The target was methionine--tRNA ligase: MDNIGFEDFAKMDLRVAEVKECEDVPGADKLYRLTIDVGEERTIVAGIKQHYTREELIGKRIAVVVNLEPRKLRGIMSHGMLLAASNEDKSSVVLLTLDKDIPNGSKIS

The starting binder was a nanobody, numbered here sequentially along its chain: QLQLVESGGGLVQAGGSMRLSCAASRNVVDYYMGWHRQAPGKQRELVAKILSGYIDYADSVKGRFTISRDNTKNTVYLQMNSLKVEDTAVYYCAAYDFEEEKDYWGQGTQVTVSS

Predicted starting complex, target first:
Amino acid sequence: MDNIGFEDFAKMDLRVAEVKECEDVPGADKLYRLTIDVGEERTIVAGIKQHYTREELIGKRIAVVVNLEPRKLRGIMSHGMLLAASNEDKSSVVLLTLDKDIPNGSKIS
Amino acid sequence: QLQLVESGGGLVQAGGSMRLSCAASRNVVDYYMGWHRQAPGKQRELVAKILSGYIDYADSVKGRFTISRDNTKNTVYLQMNSLKVEDTAVYYCAAYDFEEEKDYWGQGTQVTVSS
């Protein structure tokens, strides 16, 4: 495994986001459509439905890469990706969150 | 199984234009579609890609090449203008399926730009 330079890491734009809305994706039992506030509103699609309820997610502060190329999942454009830790078989998927309060859209580094 | 078939390649004079087509065997509206090229002795490189309204080009072709798609024909196009000898390569159509996490590639079409 090769090391990367700091300049490669610095290309990622990581931000604090807050989940504002959480909707089921029709026909997809693993996906949520999330509306998030990263200092602006945007939509991401995340495969965490089997690990989190809507109630657990609304208002939750999460880490998001905001400059990822868009993806299209079940017809929905996804503009970013949340960060999660998981074990090998994905029986546990745990979102990265904030220990203390800071404004939505704050830079993570 | 998704099949991709390129057409439209051939010989063209420098400064000329050429349009490549990529016909898909089924609906690709939700796929990341793109064109790559490989010149002799070089690694394959991205030329252009398109996902719905999002389009990206390699710096070397910006302003000269245009990717587009016709979803009613399951076809993706690459309009190549102001061609240079350096654009000589085999051009490949590619599709990425986000749900299966799988790439599909065509057989390639040769583009040769003569001075």
């Amino acid at each position: 495994m090769d090391n990367i330079g700091f300049e490669d890491f610095a290309k990622m734009d990581l931000r604090v986001a807050e989940v504002k809305e959480c909707e089921d994706v029709p026909g997809a039992d693993k996906l949520y459509r999330l509306t998030i506030d990263v200092g602006e509103e945007r939509t991401i699609v995340a495969g965490i439905k089997q690990h989190y309820t809507r109630e657990e997610l609304i208002g939750k502060r999460i880490a998001v890469v905001v400059n990822l190329e868009p993806r299209k999942l079940r017809g929905i454009m996804s503009h970013g990706m949340l960060l999660a830790a998981s074990n090998e078989d994905k029986s546990s998927v745990v979102l990265l969150t904030l220990d203390k309060d800071i404004p939505n859209g704050s830079k993570i580094s | 199984q998704l099949q991709l078939v390129e057409s439209g390649g051939g010989l063209v004079q420098a400064g000329g234009s050429m349009r490549l087509s990529c016909a898909a065997s089924r609906n690709v509206v939700d796929y990341y579609m793109g064109w790559h090229r490989q010149a002799p002795g070089k690694q394959r490189e991205l030329v252009a890609k398109i996902l719905s309204g999002y389009i990206d080009y390699a710096d070397s072709v910006k302003g000269r090449f245009t990717i587009s798609r016709d979803n009613t024909k399951n076809t993706v196009y690459l309009q190549m203008n102001s061609l240079k000898v350096e654009d000589t390569a085999v051009y490949y159509c590619a599709a990425y399926d986000f749900e299966e996490e799988k790439d599909y590639w065509g057989q390639g079409t040769q583009v040769t730009v003569s001075s």

All structures were computed and the effect of each edit was inferred from those predictions, with nothing measured.

The first candidate changed K to R at position 49, in the binder's CDR2. Its predicted affinity fell. The model could not place either this candidate or the starting design reliably on the target, so no contacts explained the difference. The starting design remained the parent, the best design so far and the one to be edited next.

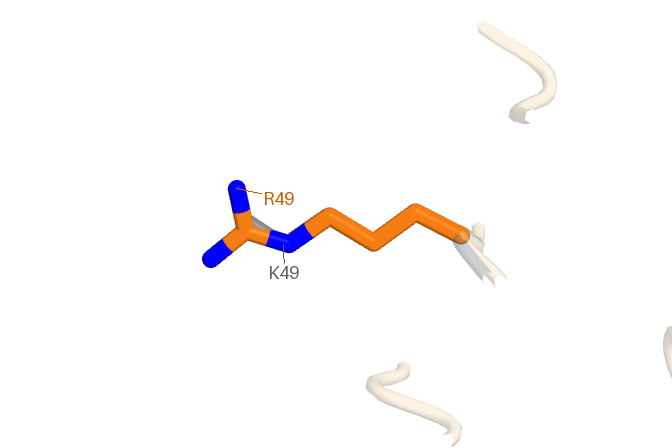
K to R at position 49, with the old binder laid onto the new pose, the old side chain gray, the new one orange, and no target residue (blue in close-ups) near enough to draw. The close-ups each come from a single predicted structure, whose polar contacts are dashed; the text goes by what most predictions agree on, which may be fewer bonds.

The next candidate changed D to K at position 56, also in CDR2. Per the model, this probably enhanced recognition of the target greatly. The binder now took up a well-defined position, with its K56 forming a salt bridge to the target's E69. Reversing the charge may have turned repulsion into attraction. This candidate became the parent.

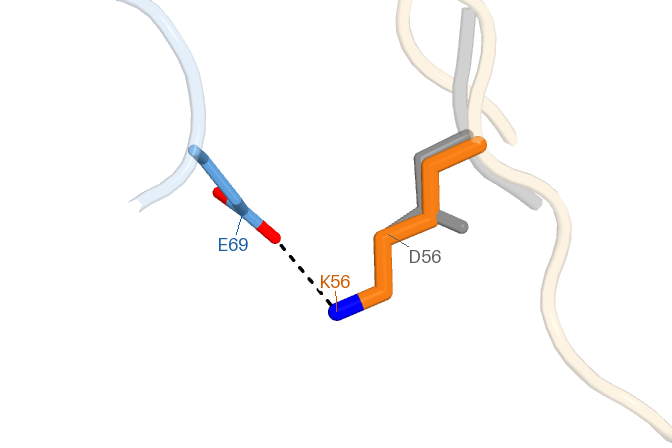
D to K at position 56, with target E69.

Then came Y to E at position 32, in CDR1. Following this edit, the binder was predicted to bind far more weakly. The parent's Y32 had hydrogen-bonded to the backbone of target P70, whereas the candidate had no dependable placement. An added negative charge near target E69 may have been unwelcome, and the edit was dropped.

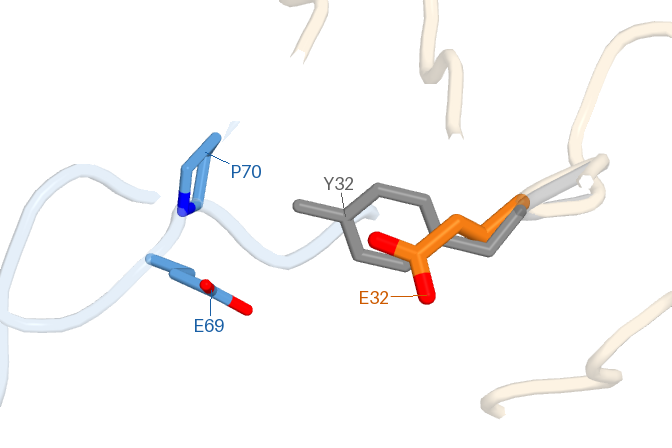
Y to E at position 32, laid onto the parent's pose, with target E69 and P70.

With L to E at position 51, in CDR2, the binder's modelled hold loosened sharply. The parent's L51 had rested against target R71, K72 and M77, and with glutamate the pose became uncertain. Although two of those neighbours were positively charged, the leucine probably used their long hydrocarbon stems, along with the methionine, as a greasy surface.

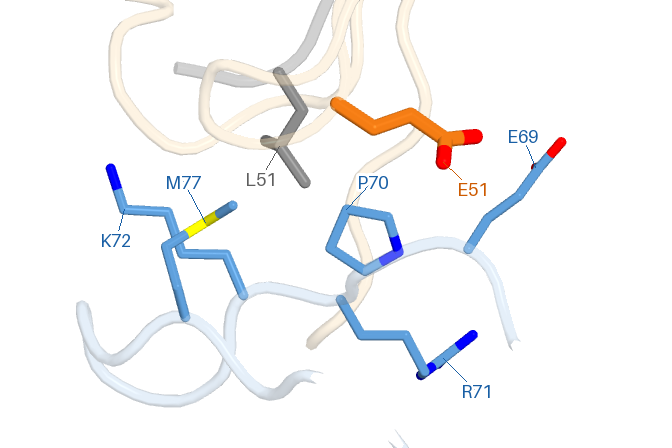
L to E at position 51, laid onto the parent's pose, with target E69, P70, R71, K72 and M77.

Another candidate combined L to H at position 51 with S to L at position 52. Predicted affinity was severely compromised. In the parent, alongside the packing of L51, S52 had hydrogen-bonded to target K72 and touched M77. The candidate had no clear binding mode, and the damage could not be assigned to either edit alone.

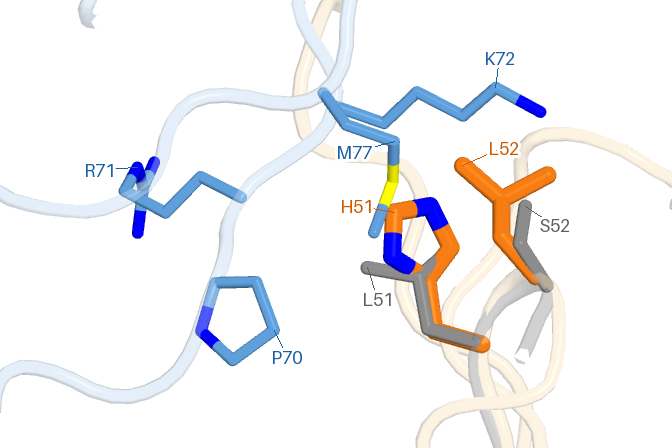
L to H at position 51 and S to L at position 52, laid onto the parent's pose, with target P70, R71, K72 and M77.

In CDR1, V to D at position 29 was paired with Y to M at position 32. According to the model, the pair probably improved recognition. Position 29 only grazed target K72 before and after, while M32 gave up the tyrosine's hydrogen bond and merely brushed target P70. Elsewhere, binder D30 gained a hydrogen bond to the backbone of target G75, and binder E99 lost one to the backbone of target R74. These trades did not clearly explain the gain or single out either edit. Both passed into the new parent.

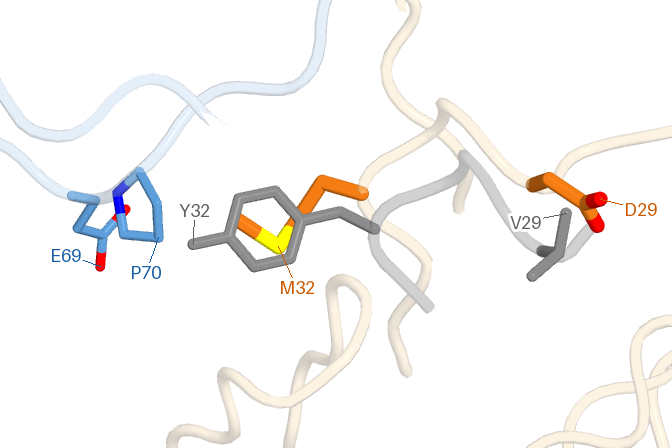
V to D at position 29 and Y to M at position 32, with target E69 and P70.

After Y to I at position 54, in CDR2, the binder was expected to bind much more weakly. Its Y54 had hydrogen-bonded to target E69 and lain against both E69 and P70. Isoleucine offered neither a hydroxyl nor a flat ring, which may be why the model no longer settled on a pose.

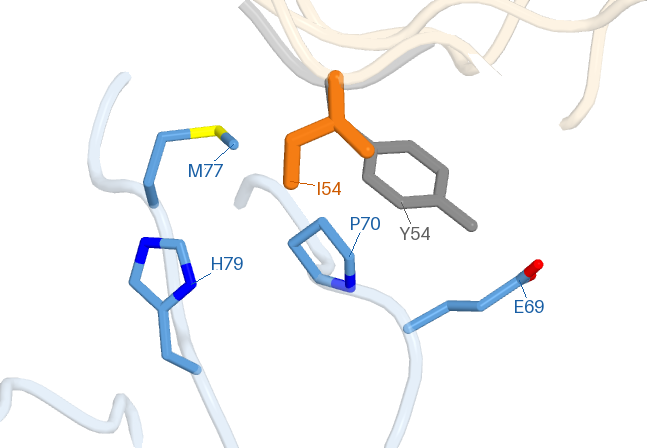
Y to I at position 54, laid onto the parent's pose, with target E69, P70, M77 and H79.

With D to Y at position 30, in CDR1, the computed grip slackened greatly. The binder's tyrosine still touched target K72 and G75, but the aspartate's salt bridge to K72 and hydrogen bond to the G75 backbone were gone. Simple packing was apparently a poor substitute for those polar bonds.

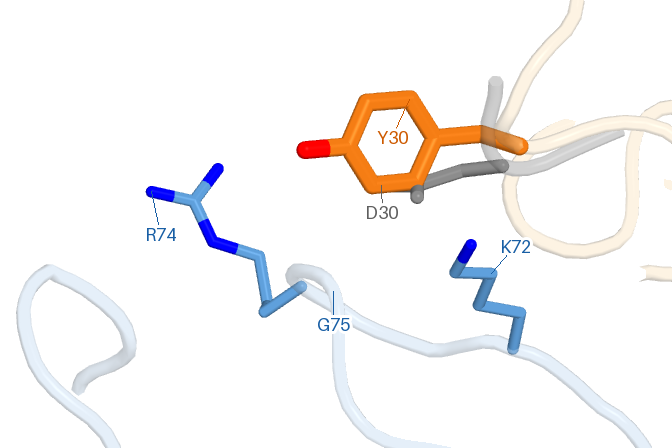
D to Y at position 30, with target K72, R74 and G75.

The next candidate changed S to Y at position 52. Its predicted affinity dropped steeply. The binder's small serine had bonded to target K72 while fitting beside M77, but tyrosine yielded no convincing complex. The ring was plausibly too bulky for that spot.

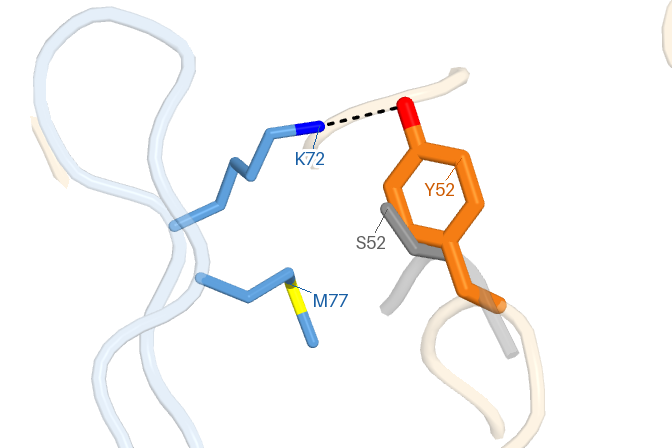
S to Y at position 52, with target K72 and M77.

Back in CDR1 came D to W at position 29. Per the model, this probably impaired recognition. Both side chains made only glancing contact with target K72, so the contacts did not account for the decline. The parent kept D29.

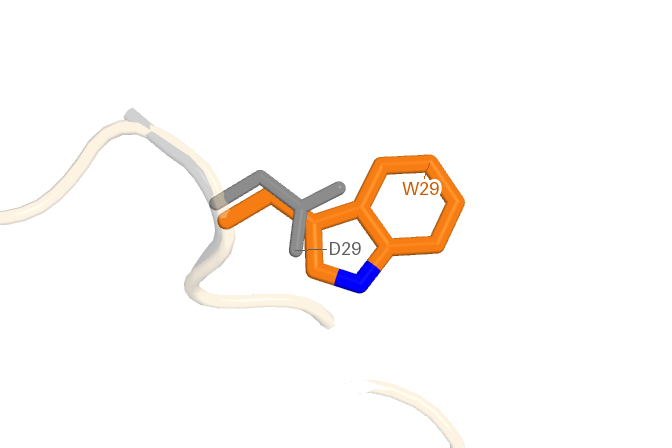
D to W at position 29, with no target residue near enough to draw.

Following S to W at position 52, the binder was predicted to bind far more weakly. The serine's contacts with target K72 and M77 gave way to an unresolved pose. As with tyrosine, a large aromatic group seemed unable to replace a short polar one here.

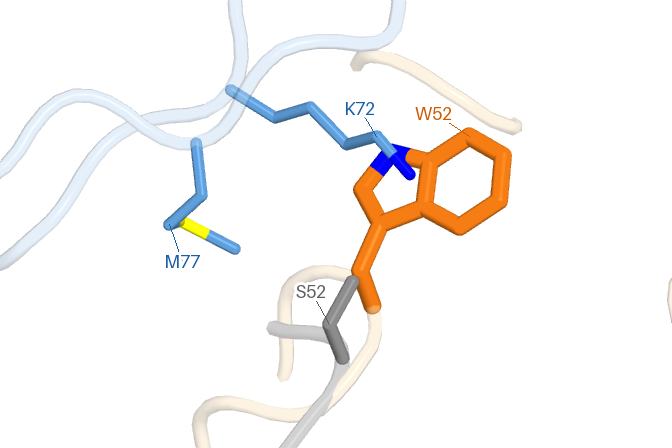
S to W at position 52, with target K72 and M77.

When F to D at position 98 was present, in CDR3, the modelled hold loosened drastically. The parent's F98 had packed against target R71 and K72 and made a backbone hydrogen bond to R71, whereas aspartate kept no lasting contact. All three binder loops suffered: D30 lost its hydrogen bond to target G75, and K56 and E99 lost their salt bridges to target E69 and R74, respectively. The phenyl ring may therefore have steadied the whole interface.

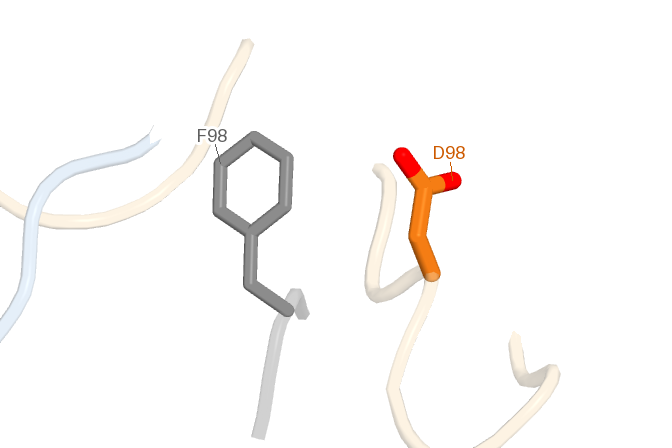
F to D at position 98, with the old binder laid onto the new pose and no target residue near enough to draw.

Another candidate changed F to N at position 98. Its predicted affinity was reduced. Asparagine still leaned on target R71, but lacked the backbone hydrogen bond and the contact with target K72, and binder D30 lost its salt bridge to that lysine. A smaller, polar side chain apparently did only part of the ring's job.

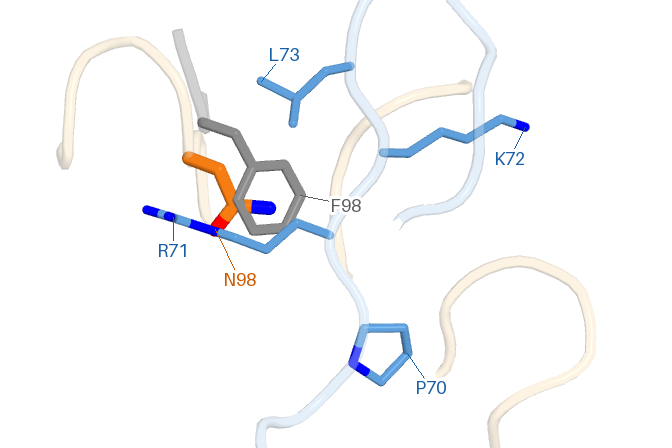
F to N at position 98, with target P70, R71, K72 and L73.

Next, F to W at position 98 came with E to D at position 99. The model suggested that together they weakened recognition. Of the phenylalanine's contacts, W98 kept only the packing against target R71. The shorter D99 lost the salt bridge to target R74 and just skimmed L73, and binder D30 again lost its bridge to target K72. Either edit, or both, could have been responsible.

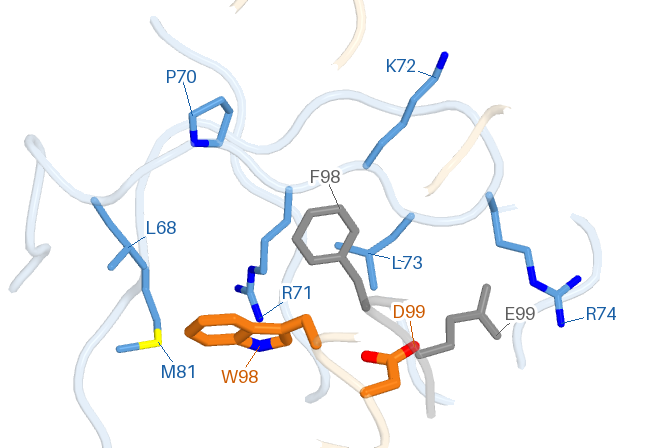
F to W at position 98 and E to D at position 99, with target residues including R71, K72, L73 and R74.

Following S to D at position 52, the binder was predicted to bind more strongly. Aspartate kept the contact with target M77, packed against K72 and replaced the hydrogen bond to that lysine with a salt bridge. Binder D29 also gained a backbone hydrogen bond to target K72. Adding a complementary charge while staying compact probably explained the gain, and this candidate became the parent.

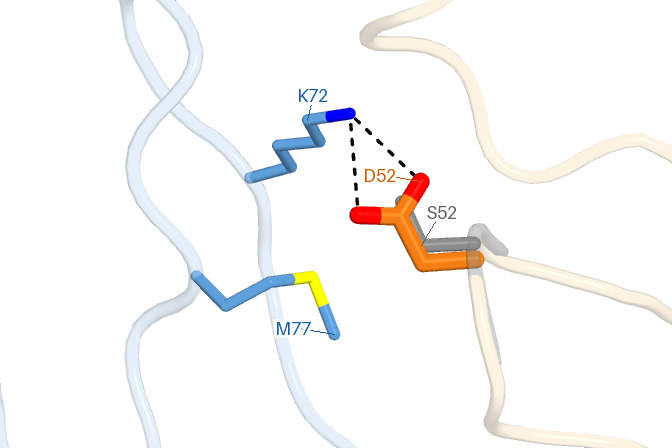
S to D at position 52, with target K72 and M77.

With D to L at position 52, the binder's predicted hold became far looser. Leucine still touched target M77 but no longer engaged K72. Binder D30 lost its hydrogen bond to target G75 and binder F98 its packing against target L73, although binder E99 gained a hydrogen bond to the backbone of target R74. Greasy contact with the methionine seemed insufficient without a polar partner for the lysine, and the parent stood.

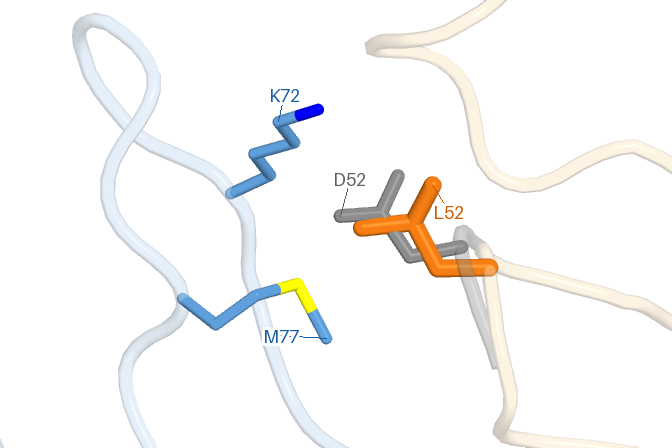
D to L at position 52, with target K72 and M77.

The best design overall thus carried V to D at position 29, Y to M at position 32, S to D at position 52 and D to K at position 56. It had a confidently modelled interface and was predicted to bind far better than the start.

Its sequence was: QLQLVESGGGLVQAGGSMRLSCAASRNVDDYMMGWHRQAPGKQRELVAKILDGYIKYADSVKGRFTISRDNTKNTVYLQMNSLKVEDTAVYYCAAYDFEEEKDYWGQGTQVTVSS

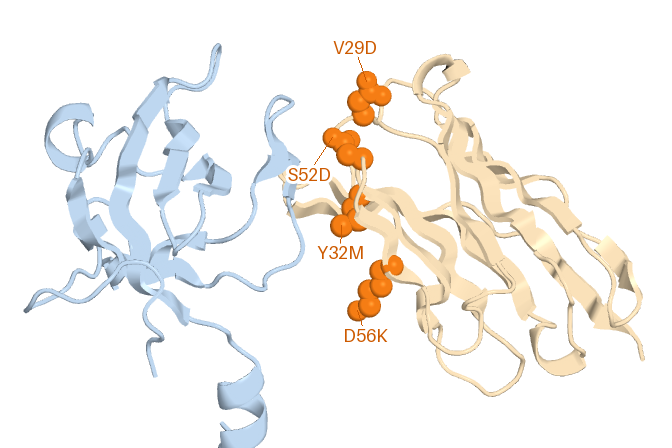
The whole final complex, with the target pale blue, the binder pale orange and the side chains that differ from the start as orange spheres.

Taken together, the predictions favored a binder that matched the charges along the target's stretch from E69 to M77 and packed closely between them. Target E69 was met by the binder's positive K49 and K56 and by the hydrogen-bonding aromatic Y54. Target K72 was best served by short acids at binder positions 30 and 52, with a backbone hydrogen bond from D29, while target R74 paired with binder E99. The binder's hydrophobic L51 and F98 both lay against target R71 and K72, with L51 also covering P70 and M77, and F98 reaching L73.

On the binder, the predictions disfavored acids at positions 32, 51, 56 and 98, even where a basic target residue lay close by. They also went against large or greasy side chains at 52, tyrosine at 30, tryptophan at 29, isoleucine at 54 and asparagine at 98. Even similar residues were no safe substitutes: arginine at 49, tried only in the starting design, and tryptophan at 98 together with aspartate at 99 both lowered predicted binding.